Redesigning a minibinder against a DUF6915 protein

The target is a DUF6915 domain-containing protein from Caudoviricetes: MKPYLHGRIHAAKYGGNPNDYADIDDFIDSSKATFPDFRHRAILHSAFGCFIVEQMFGRTRVNSAGLTYSPRDVAEDHIIQDLGFIPTVESYLENMTPQSWMSGTGKQNNKTTKFISLVD

The starting design is a 63-residue minibinder: MSELLRKYMAVPEDQGDLRLEILMELAEEYRDQLESDEAFERYLAFLDEMREEYLQRKEEENQ

The site is mostly helical. At its center are the target's hydrophobic Ile43, Leu44, Phe48, Phe51 and Ile52. Around them lie Phe27 and Met56, a stretch from Ser30 to Arg39, and a patch from Thr88 to Met96 that includes the acidic Glu90 and Glu94.

All structures and binding outcomes here are computed rather than measured. Each round alters the incumbent, the best design so far, and is judged against it.

1. If the binder's Met9 to Ala were adopted, would it be worth keeping? Prediction: Not especially; binding barely changes. Met9, in helix 1, rests against the target's Met56, whereas the short alanine makes no lasting contact. That interaction appears dispensable, and the starting design remains the incumbent.

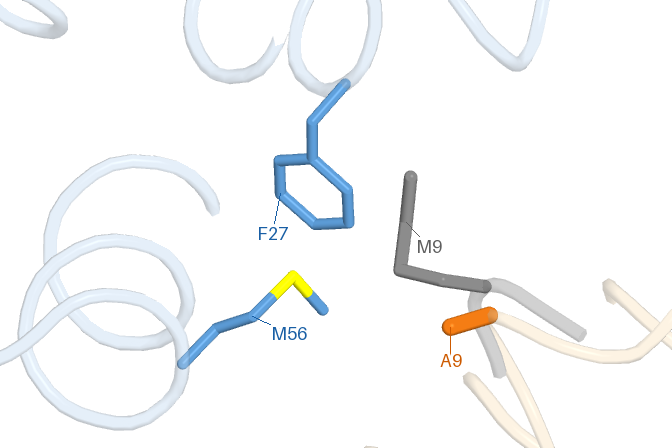
Met9 to Ala, with the old side chain in gray, the new one in orange, and the target's Phe27 and Met56 in blue. Here and below, any dashes link polar atoms that lie close in one sampled model; the text follows the consensus of the predictions, so the two can differ.

2. If a variant combined Met1 to Pro, Ala39 to Val and Tyr43 to Phe, would it lose grip on the target? Prediction: No, its grip would tighten greatly. At the binder's tip, Pro1 meets the target's Met56 in place of Phe51 and Gln55. In helix 3, Ala39 only grazes the target, but the larger valine settles against its Val89 and Glu90. Phe43 keeps the target's Phe48 and Val89 and adds Ile43. Fuller hydrophobic packing may explain the gain, though no single change can be credited. All three carry forward.

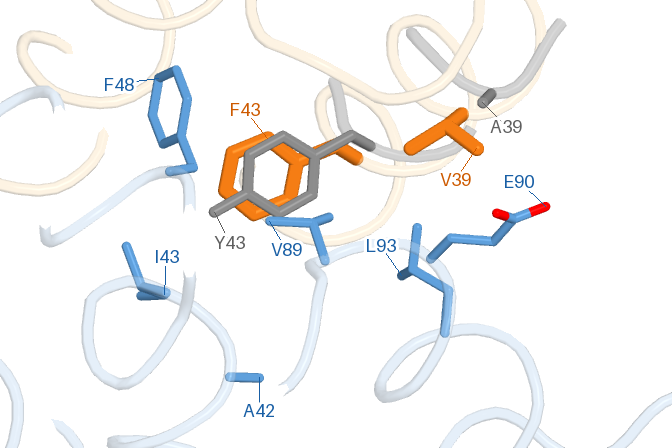
Tyr43 to Phe and Ala39 to Val, near the target's Ile43, Phe48, Val89 and Glu90.

3. Is the effect of Leu20 to Phe on affinity positive, negative, or null? Prediction: Negative. This helix 2 position trades the target's Phe35 for Thr34. Elsewhere the binder regains a backbone hydrogen bond at Glu35, but its Pro1, Tyr30 and Gln33 each lose some packing, suggesting that the bulky ring disturbs the wider fit. Leu20 stays.

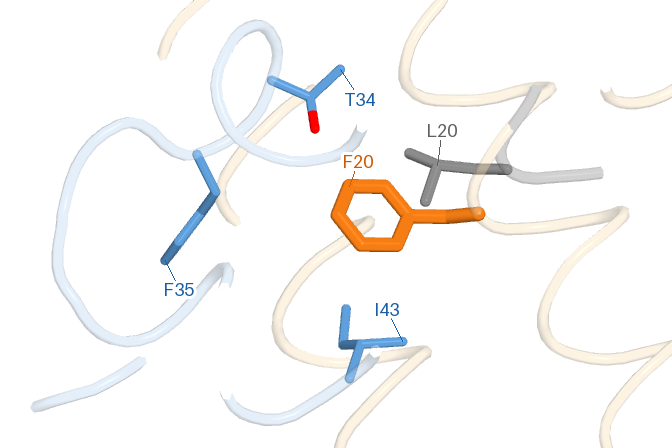
Leu20 to Phe, beside the target's Thr34, Phe35 and Ile43.

4. Would Tyr30 to Leu be a step backward for this binder? Prediction: Yes, binding worsens. From helix 2, Tyr30 spans the target's Phe48, Phe51 and Ile52. Leucine keeps the phenylalanines but misses Ile52, and the binder's Pro1 leaves the target's Met56. A broad ring probably covers this aromatic patch better, and Tyr30 is retained.

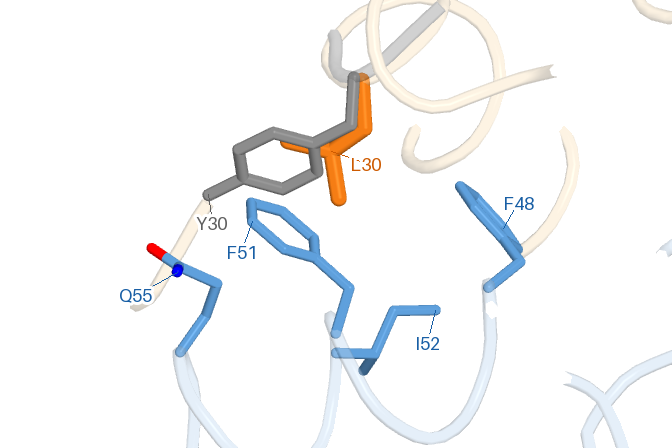
Tyr30 to Leu, facing the target's Phe48, Phe51 and Ile52.

5. Relative to the incumbent, would Glu35 to Thr be expected to raise or lower binding? Prediction: Lower it, most likely by a lot. Glu35, in the loop before helix 3, lies against the target's Thr88 and Glu90 and hydrogen bonds to the Glu90 backbone, despite their like charges. Threonine holds none of this, and the binder's neighboring Leu34 loses the target's Val89. Glutamate seems to anchor the loop, and it stays.

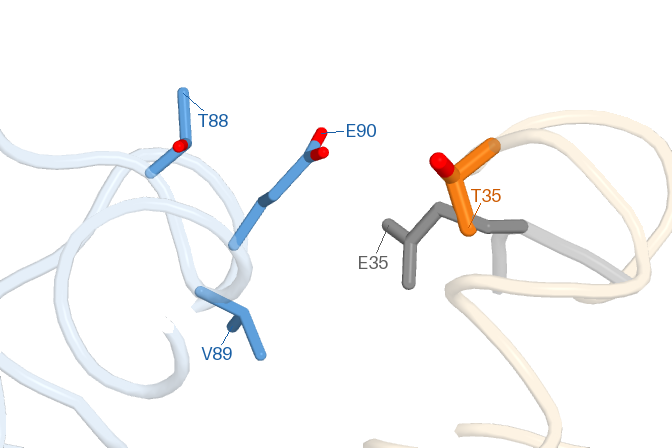
Glu35 to Thr, with the target's Thr88, Val89 and Glu90.

6. If Phe43 to Val were adopted, would it be worth keeping? Prediction: Not especially; binding hardly moves. Valine still touches the target's Ile43 but falls short of Phe48 and Val89. The binder's Phe46 now also reaches that isoleucine, which may compensate. A ring here appears optional, and the incumbent stands.

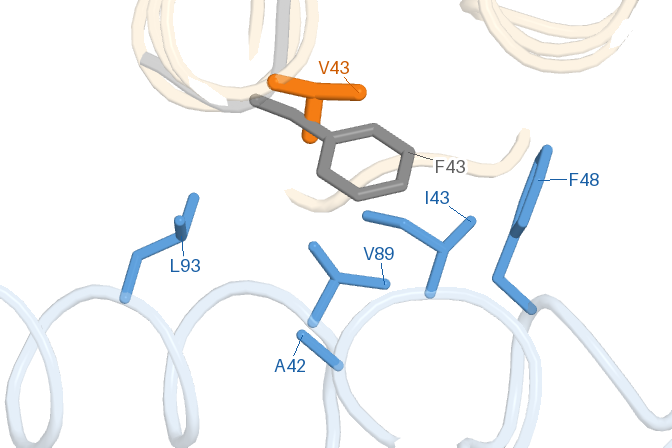
Phe43 to Val, among the target's Ile43, Phe48 and Val89.

7. Would a variant with Met9 to Phe and Leu47 to Val lose grip on the target? Prediction: Yes, its grip would loosen. Phe9 keeps the target's Phe27 and Met56, both touched by the incumbent's Met9, and adds Phe57. In helix 3, Val47 preserves contact with the target's Ile43, but the binder's Phe43 parts from the target's Phe48. Either added bulk at 9 or lost bulk at 47 could be responsible, and neither is kept.

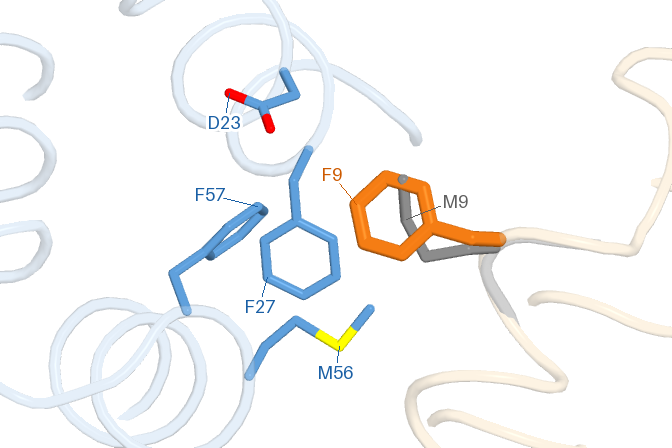
Met9 to Phe, near the target's Phe27, Met56 and Phe57.

8. Is the effect of Tyr30 to Trp on affinity positive, negative, or null? Prediction: Null. Tryptophan covers the target's Phe48, Phe51 and Ile52 just as tyrosine does. Together with round 4, this suggests that an aromatic face matters more than tyrosine's hydroxyl. Tyr30 remains.

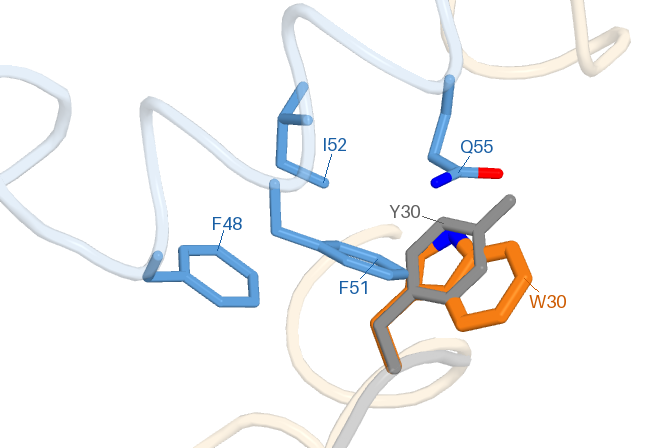
Tyr30 to Trp, against the target's Phe48, Phe51 and Ile52.

9. Would Val39 to Thr be a step backward? Prediction: No, more like standing still. Threonine has nearly the same branched shape as valine and likewise meets the target's Val89 and Glu90. This partly polar spot seems to tolerate a hydroxyl, but the incumbent keeps Val39.

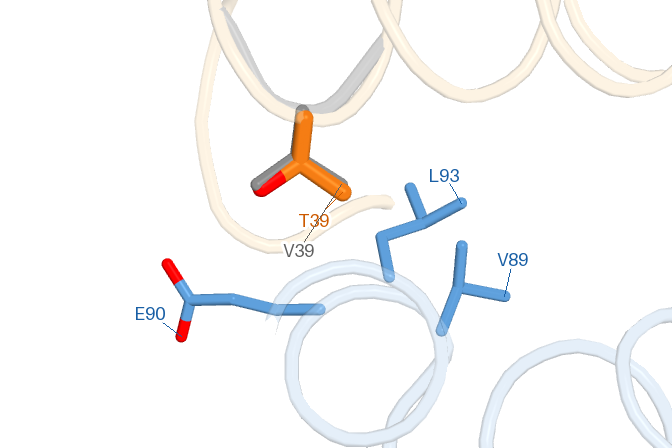
Val39 to Thr, beside the target's Val89, Glu90 and Leu93.

10. Would Tyr8 to Met, Leu20 to Pro and Glu53 to Leu together raise or lower binding? Prediction: Lower it, most likely. In helix 1, Met8 gives up tyrosine's contact with the target's Phe27 and its hydrogen bond to Ser30. In helix 3, Leu53 exchanges a salt bridge to the target's Arg39 for contact with Pro36 and Asp37. Pro20 still touches the target's Phe35, though proline can strain a helix. The binder shifts on the site, the causes cannot be separated, and all three changes are dropped.

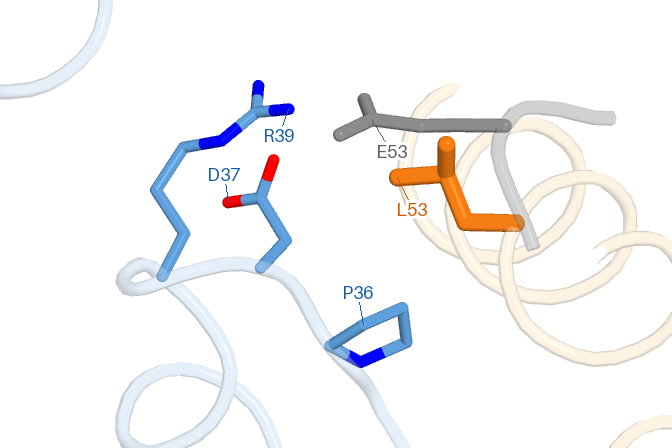
Glu53 to Leu, with the target's Pro36, Asp37 and Arg39.

11. If Tyr30 to Leu, Arg42 to Leu and Glu53 to Gln were adopted, would they be worth keeping? Prediction: No, binding declines sharply. Leu30 retains only the target's Phe51. Leu42, in helix 3, still touches the target's Leu93 but cannot supply arginine's hydrogen bond to its backbone. Neutral Gln53 reduces the salt bridge with the target's Arg39 to a hydrogen bond. Leu30 alone costs less in round 4, so one or both of the others probably add to the loss. The incumbent stands.

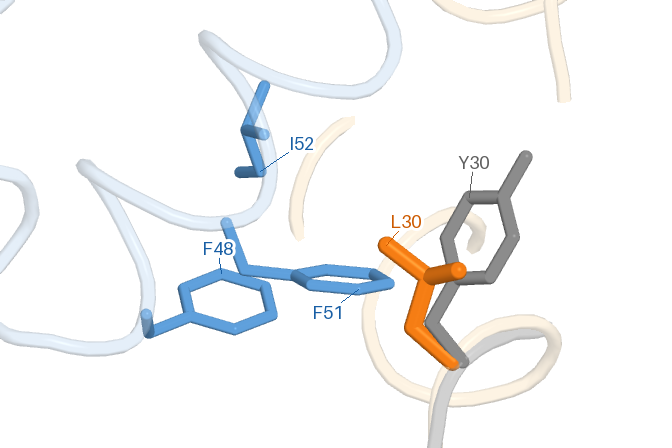
Tyr30 to Leu near the target's Phe48, Phe51 and Ile52, with the old binder laid onto the new pose.

12. If Met9 to Ala were made in the present incumbent, would it lose grip? Prediction: No, its grip would tighten. Methionine's contacts with the target's Phe27 and Met56 shrink to a faint brush with Met56, while the binder's Tyr8 gains the target's Leu44. A small residue may let helix 1 settle better in this background, though the contacts do not fully explain the difference from round 1. Ala9 carries forward.

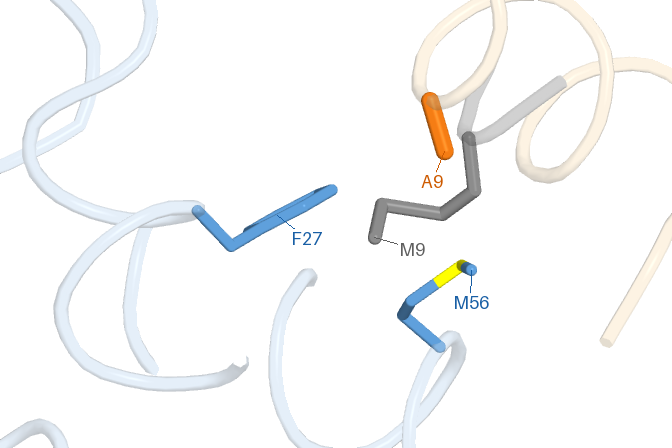
Met9 to Ala, beside the target's Phe27 and Met56.

13. Is the combined effect of Leu5 to Ile, Pro12 to Gly and Arg57 to Glu on affinity positive, negative, or null? Prediction: Negative. Ile5, in helix 1, keeps the target's Gln55 and Met56, although the binder's Pro1 and Tyr8 lose some packing. Position 12 has no stable contact either way, but glycine may loosen its loop. Glu57, in helix 3, forfeits arginine's hydrogen bond to the backbone of the target's Thr34. Any of these could contribute, and none is kept.

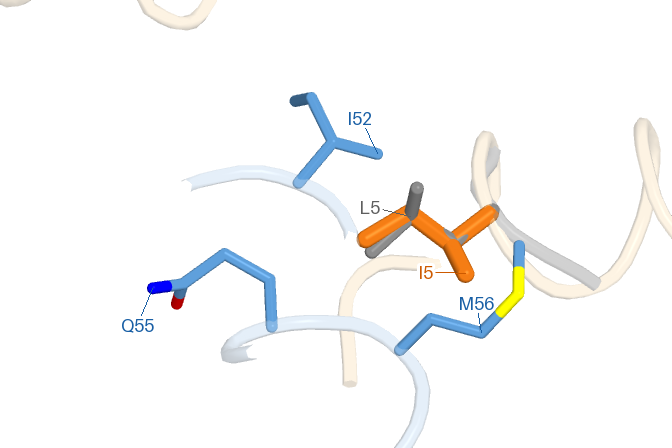
Leu5 to Ile, near the target's Ile52, Gln55 and Met56.

14. Would Leu23 to Phe with Phe43 to Tyr be a step backward? Prediction: No, a step forward. In helix 2, Leu23 reaches only the target's Ile43, whereas phenylalanine extends over Leu44 and Phe48 too. The restored Tyr43 keeps the target's Phe48 and Val89 and hydrogen bonds to the backbone of Ala42 and Ile43. Broader coverage and a satisfied hydroxyl plausibly outweigh packing lost by the binder's Tyr8 and Leu47. The credit belongs to the pair, and both carry forward.

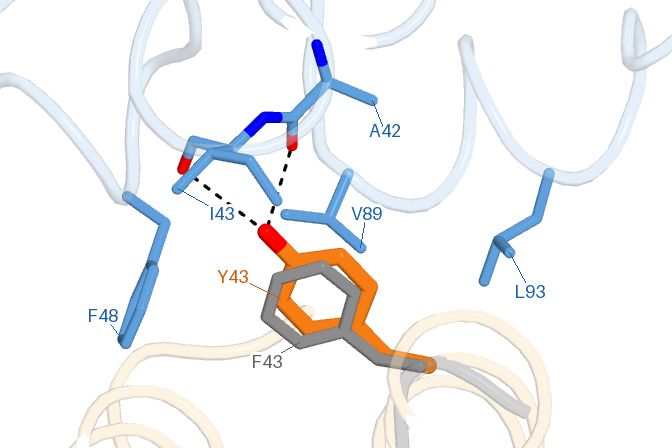
Phe43 to Tyr, among the target's Ala42, Ile43, Phe48 and Val89.

15. Relative to the incumbent, would Val39 to Arg raise or lower binding? Prediction: Lower it, most likely by a wide margin. The arginine forms salt bridges with the target's Glu90 and Glu94 but abandons Val89. The binder's Tyr43 also loses the target's Phe48, and its Phe46 loses the target's Leu93. The charge pairs apparently cannot repay the disturbed packing along helix 3. Val39 stays.

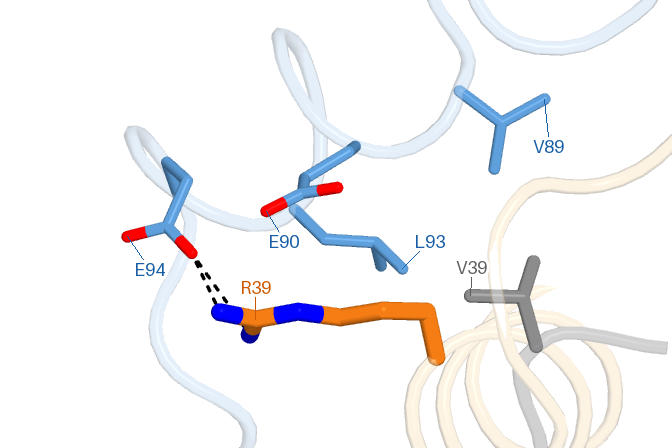
Val39 to Arg, facing the target's Val89, Glu90 and Glu94.

16. If Glu35 to Trp and Glu53 to Asp were adopted, would they be worth keeping? Prediction: No, binding falls steeply. Trp35 moves to the target's Phe48 and Val89, surrendering Thr88 and the hydrogen bond to the Glu90 backbone. The shorter Asp53 keeps the salt bridge with the target's Arg39 but swaps Phe35 for Ser103. Round 5 makes the lost loop anchor a plausible cause, though Asp53 may contribute. Neither is kept.

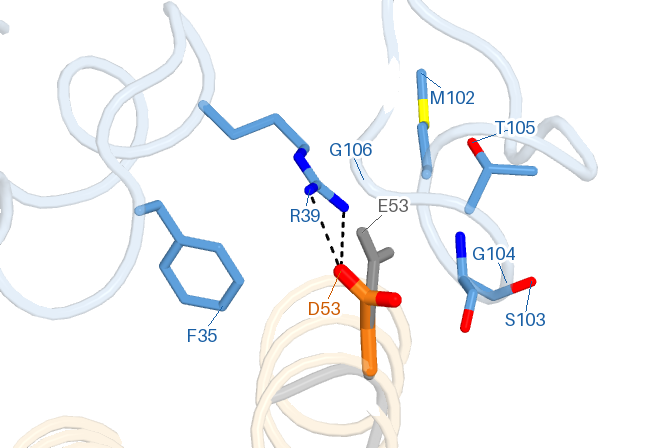
Glu53 to Asp near the target's Phe35, Arg39 and Ser103, with the old binder laid onto the new pose.

The best design comes from round 14. It differs from the start by Met1 to Pro, Met9 to Ala, Leu23 to Phe and Ala39 to Val, and is predicted to bind far better, with a confidently modelled interface.

Its sequence is: PSELLRKYAAVPEDQGDLRLEIFMELAEEYRDQLESDEVFERYLAFLDEMREEYLQRKEEENQ

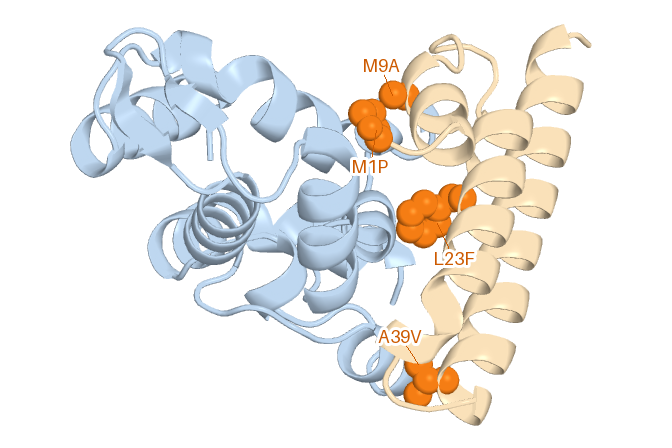
The whole final complex, with the target in pale blue, the binder in pale orange, and side chains that differ from the start as orange spheres.

Against this target, the predictions favor aromatic coverage of the hydrophobic center. Binder position 30 does better with Tyr or Trp than Leu over the target's Phe48, Phe51 and Ile52. The binder's Phe23 and Tyr43 are favored as a pair around the target's Ile43 and Phe48. Compact residues suit the flanks: Val or Thr at binder position 39, against the target's Val89, and Ala at position 9, depending on the surrounding sequence.

Among the binder's polar residues, Glu35 has the clearest support, bonding to the backbone of the target's Glu90. The predictions also favor keeping the binder's Arg42 and Arg57 for bonds to the target backbone, Glu53 opposite the target's Arg39, and Tyr8 beside the target's Phe27, though that evidence comes only from combined changes. They argue against replacing the binder's Glu35, enlarging its Leu20 to Phe, or placing Arg at its position 39, where new salt bridges come at the expense of hydrophobic packing.